# A nanobody against a KaiB family protein, mutant by mutant

The target, a circadian clock KaiB family protein from Alphaproteobacteria: MDLVETPSSGAVLRLRLYVARSTPNSVRAEHNLSLILDGLDLGTTPPELEIIDVFSQPRRAITDGIIVTPTLICQAADKRLFLMGDLTDHAQVRRVLMDLMTA

The starting nanobody: DVQLVESGGGLVQPGGSLRLSCAASGRTLSGYTMGWFRQAPGKEREFVVAINSDGSTYDAVSLEGRFTISRDNAKNTVYLQINSLRPEDTAVYYCASARYVLIGGYMTPNQAAYWGQGTLVTVSS

The site combines a target helix (V27 to D38), a loop (T44 to P47) and a strand (E48 to I51). The nanobody's CDR3 pairs backbone to backbone with the strand and reaches across to the helix, while CDR1 meets the loop.

Nothing here is measured: every structure and every effect on binding is a prediction. Numbering runs sequentially along each chain, and mutations are always in the binder. Each mutant is built from and compared with the reference, the best design so far.

## CDR3 along the target's strand

What is the likely effect of Y to I at position 100 with V to I at position 101?

Prediction: Binding is greatly impaired. In the reference, Y100 rests against target L37, P47 and L49, while V101 hydrogen-bonds through its backbone to P47 and L49. The mutant has no reliable pose. Isoleucine may cover that hydrophobic patch less well than a ring.

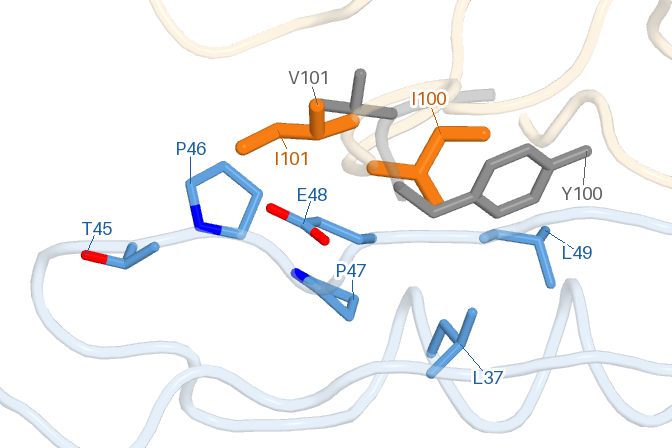
Y100I and V101I near target L37 and P46 to L49, with old side chains gray, new ones orange and target residues blue. Each close-up shows one of several predicted models, with close polar atoms joined by dashes; the text counts only contacts that most of the models share.

What do G to A at position 31, G to S at 104 and Y to T at 106 do to binding?

Prediction: They weaken it sharply. G31 only grazes target P46, but G104 bonds to the backbone of target I51, and Y106 touches target R21 and I51 and hydrogen-bonds to E30. No dependable pose remains, so the cause is unclear.

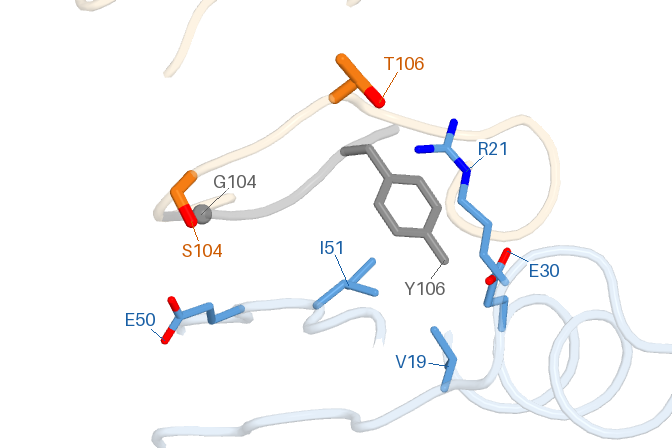
G104S and Y106T, laid onto the reference pose, near target R21, E30 and I51.

Is V to R at position 101 with Q to N at 111 an upgrade?

Prediction: No, a steep downgrade, with no convincing pose. V101 sits against target P46, and Q111 hydrogen-bonds to target E30 and touches I51. Asparagine, one carbon shorter, may not reach as well.

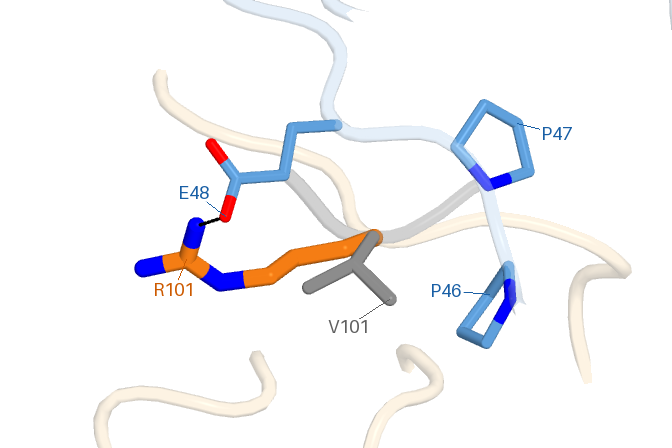
V101R beside target P46, P47 and E48.

I need a binder at least as good as the reference. Does Y to F at position 100 with G to A at 104 clear that bar?

Prediction: No, it falls far short, and its placement is uncertain. F100 keeps the ring that meets target L37, so suspicion leans toward the added methyl at 104, where the backbone pairs with target I51.

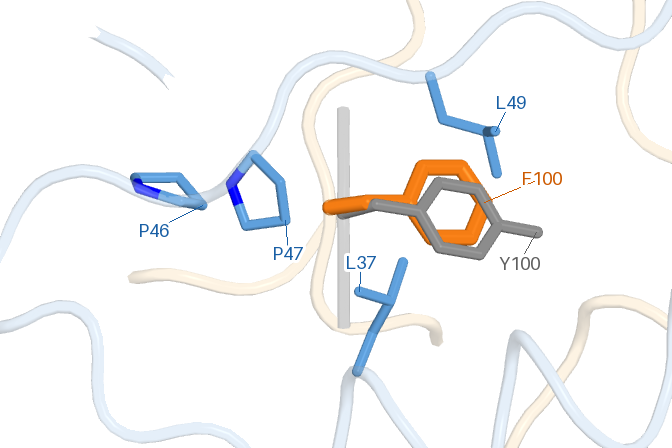
Y100F beside target L37, P47 and L49.

Is there any binding penalty from V to R at position 101 with Q to T at 111?

Prediction: None; it's a bonus. R101 keeps valine's backbone bonds and adds a salt bridge to target E48. T111 gives up glutamine's hydrogen bond to target E30, but packs against it and makes a backbone hydrogen bond with S34. The gain comes despite lost contacts at binder Y32, G104 and Y106. The earlier R101 mutant differs only in having N111, so threonine suits this spot much better than asparagine. This mutant becomes the reference.

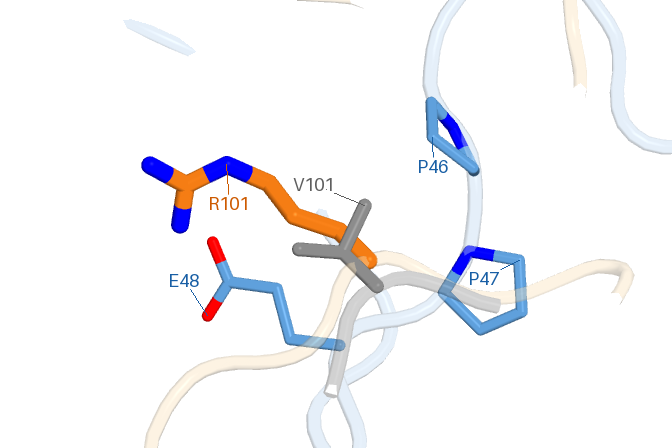
V101R next to target P46, P47 and E48.

## The helix face and the patch around L37

How would you characterise L to V at position 102, G to F at 104 and A to T at 113?

Prediction: Unfavourable; binding suffers. V102 loses leucine's faint touch on target L49, and F104 only brushes target E50. T113, binder R27 and binder Y32 gain contacts with target D38, but binder I103 loses its backbone bond to L49 and T108 its bond to E30. Weaker strand pairing may outweigh the gains.

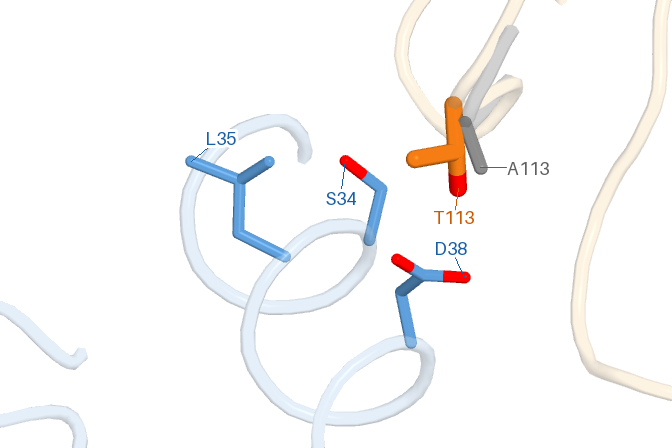
A113T near target S34, L35 and D38.

Will Y to V at position 32, Y to E at 100 and T to S at 111 improve, impair or maintain binding?

Prediction: They likely impair it severely. The pose changes, and none of the new residues holds a steady contact. Position 32 has none in the reference either, but Y100's hydrophobic packing and T111's hold on the helix both vanish. Glutamate's charge is probably unwelcome beside target L37 and L49.

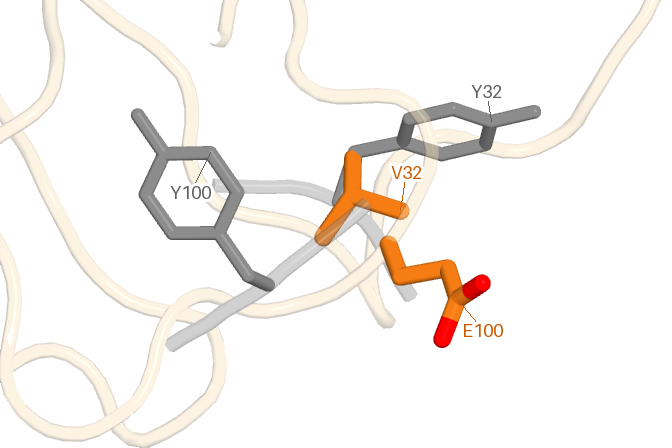
Y100E and Y32V, with the old binder laid onto the new pose and no target residue close enough to draw.

What happens to binding with Y to F at position 100, Y to I at 106 and N to E at 110?

Prediction: It strengthens. F100 covers the same patch as tyrosine, so the hydroxyl looks dispensable. I106 grazes target I51, where Y106 has no steady contact. E110 extends asparagine's packing from target E30 to V27 and H31, despite the like charge of E30. Binder R27 gains a salt bridge to target D38, and the contacts of Y32 with P46 and G104 with I51 return. All three mutations enter the reference, with the credit undivided.

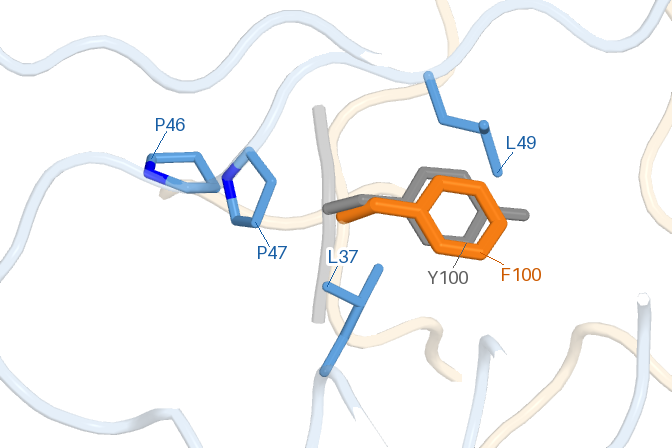
Y100F against target L37, P46, P47 and L49.

Is F to E at position 100 with A to Y at 113 a step up?

Prediction: No, a big step down, with no trustworthy pose. Glutamate again replaces the ring on the hydrophobic patch, and tyrosine may crowd a spot where alanine just brushes target S34.

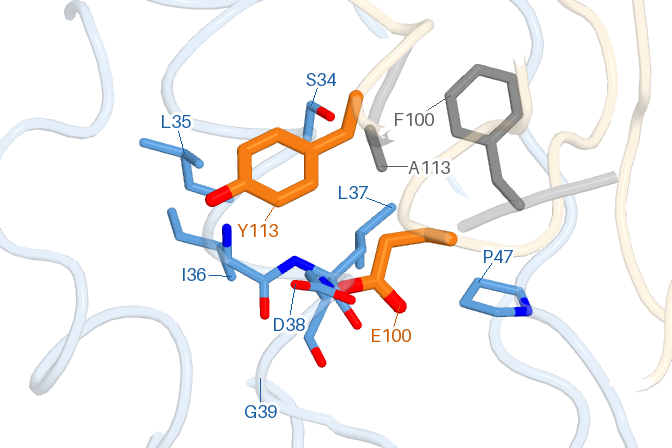
F100E and A113Y, laid onto the reference pose, near target S34, L37, D38 and P47.

Does F to W at position 100, with E to N at 110 and A to V at 112, at least match the reference?

Prediction: No, it misses by a wide margin and finds no secure pose. Tryptophan may be too large for the patch F100 covers. The other mutations could equally disturb E110's packing on the helix or A112's backbone hydrogen bond with target S34.

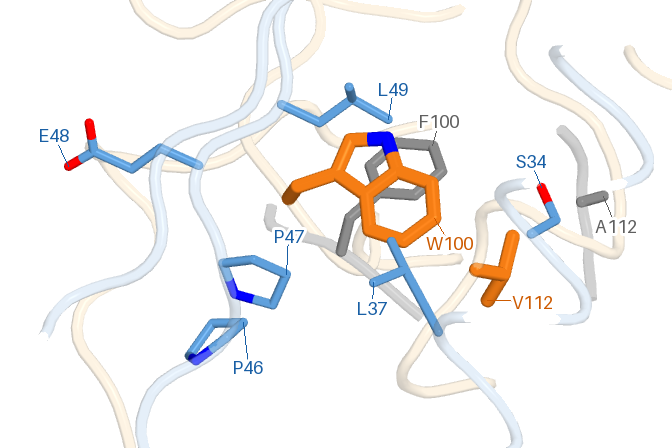
F100W and A112V near target S34, L37, P47 and L49.

Is there a cost to G to A at position 105 with A to G at 112?

Prediction: Yes, a heavy one. Position 105 loses its light touch on target I51, and 112 its hydrogen bond with S34. Binder R99 also lets go of target L37 and its D38 salt bridge, and Y32 leaves P46. Moving a glycine may alter the shapes CDR3 prefers.

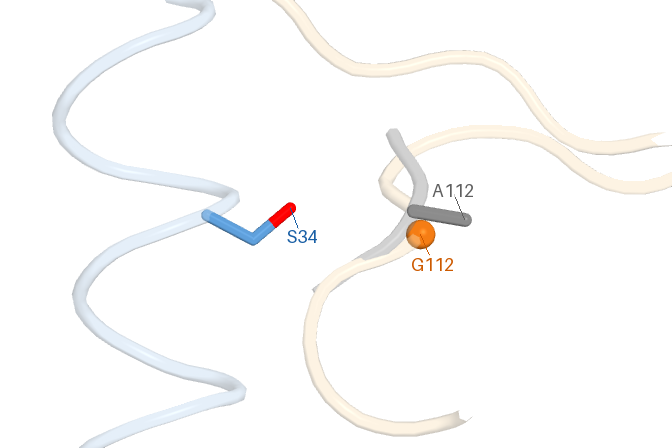
A112G beside target S34.

How does binding respond to R to L at position 99 with G to Q at 104?

Prediction: Unfavourably; it declines. L99 still contacts target L37 and D38 but cannot form arginine's salt bridge. Q104 keeps the backbone bond to target I51 and adds contacts with E50, Q57 and R60, so a side chain can fit here. The lost charge pair is a plausible cause.

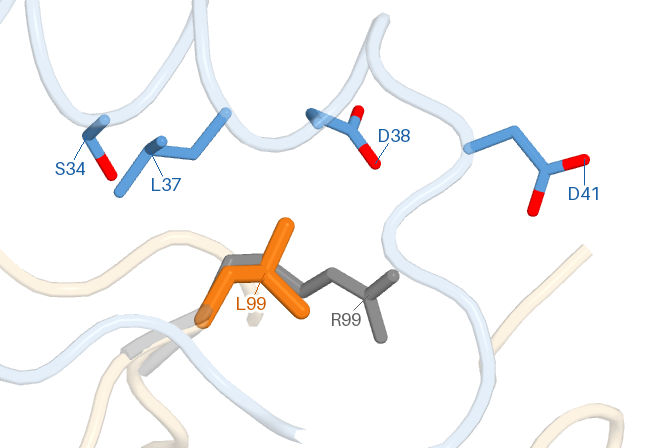
R99L near target S34, L37, D38 and D41.

## CDR1 and the rim of the site

What should we expect from R to K at position 27 with F to R at 100?

Prediction: Binding is likely much impaired, and no firm pose emerges. Lysine retains the charge with which R27 pairs with target D38. Arginine at 100 brings charge to the hydrophobic patch, making it the likelier problem.

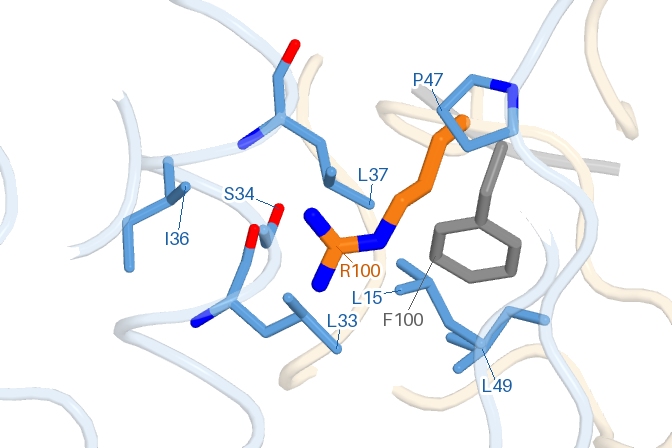
F100R, laid onto the reference pose, near target L37, P47 and L49.

What do R to K at position 27 and G to H at 31 do to binding?

Prediction: They strengthen it. K27 loses the salt bridge and only skims target D38, but binder H31 lies against target T44 and P46, where glycine hardly reaches P46. That added packing probably drives the gain. With K27 tolerated here, R100 looks more responsible for the previous result. Both mutations join the reference.

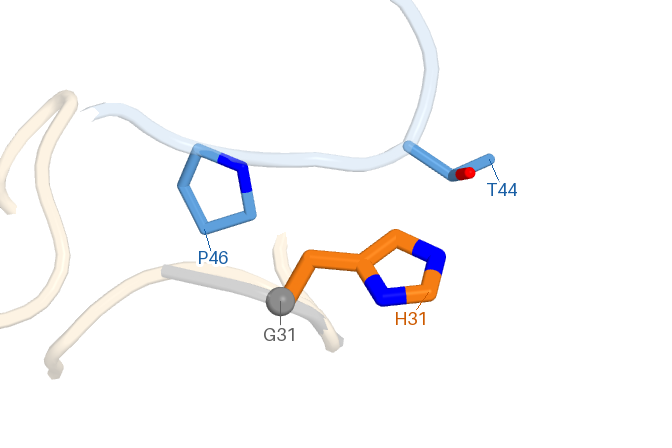
G31H beside target T44 and P46.

Is I to V at position 103 with G to E at 105 an upgrade?

Prediction: No, a major downgrade, without a credible pose. I103 lies along target E48 to E50 and bonds to the L49 backbone, while G105 grazes I51. Glutamate adds bulk and negative charge near an acidic strand, which may disrupt the pairing.

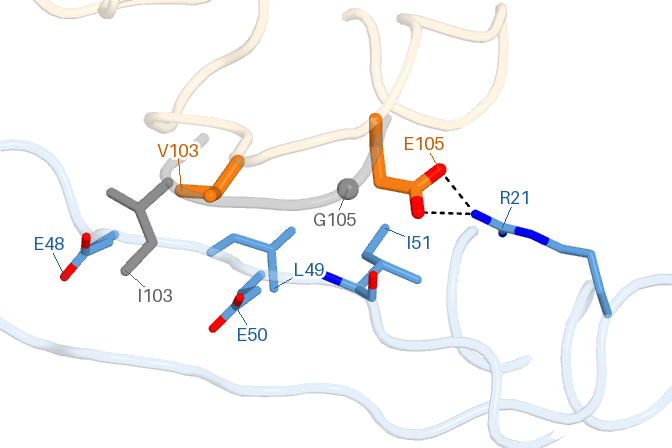
I103V and G105E near target R21 and E48 to I51.

Does H to F at position 31 with T to N at 111 hold up against the reference?

Prediction: No, it falls well below, with no settled pose. The mutations replace binder H31 at the target's loop and T111 at target E30 and S34. Asparagine at 111 has fared badly before, so phenylalanine may not be responsible.

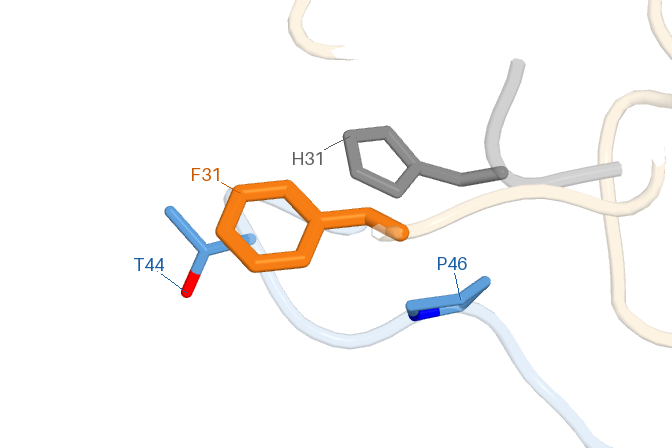
H31F beside target T44 and P46.

Is there any penalty from I to V at both positions 103 and 106?

Prediction: None, and no bonus either. V103 keeps isoleucine's strand contacts and V106 still brushes target I51, although binder R101 packs less against E48. With V103 tolerated, E105 is the likelier cause of the earlier loss. The reference stays.

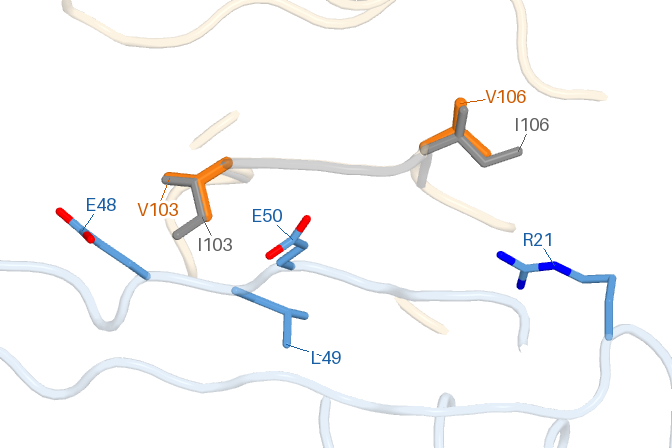
I103V and I106V near target R21, E48, L49 and E50.

## What this target wants

The best design carries K27, H31, F100, R101, I106, E110 and T111. It has a confidently modelled interface and is predicted to bind far better than the start.

Its sequence: DVQLVESGGGLVQPGGSLRLSCAASGKTLSHYTMGWFRQAPGKEREFVVAINSDGSTYDAVSLEGRFTISRDNAKNTVYLQINSLRPEDTAVYYCASARFRLIGGIMTPETAAYWGQGTLVTVSS

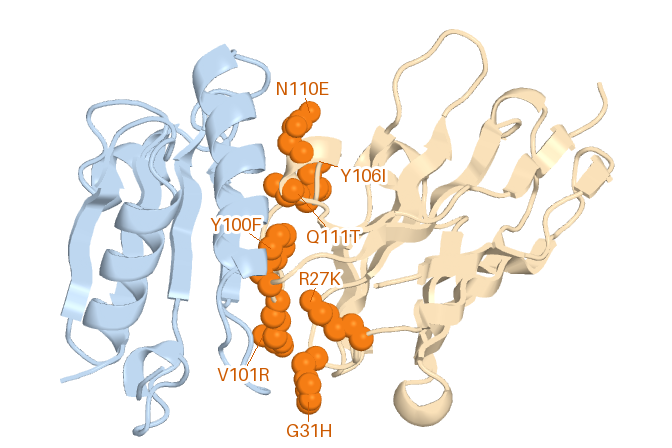
The final complex, with the target pale blue, the binder pale orange and side chains that differ from the start as orange spheres.

Along the strand, the predictions favor backbone pairing through binder positions 101, 103 and 104, with arginine at 101 for target E48, isoleucine or valine at 103, and glycine at 104 and 105. For the patch of target L37, P47 and L49, they favor phenylalanine or tyrosine at 100.

On the helix, they favor binder R99 and Y114 at target D38, T108 and E110 around E30, and T111 and A112 at S34. At the target's loop, binder H31 and Y32 supply the packing.

The predictions argue against charged, aliphatic or larger residues at 100, asparagine at 111, losing the charge at 99, and replacing the glycines at 104 and 105. Since every mutant combines mutations, most of these single-position preferences remain inferences.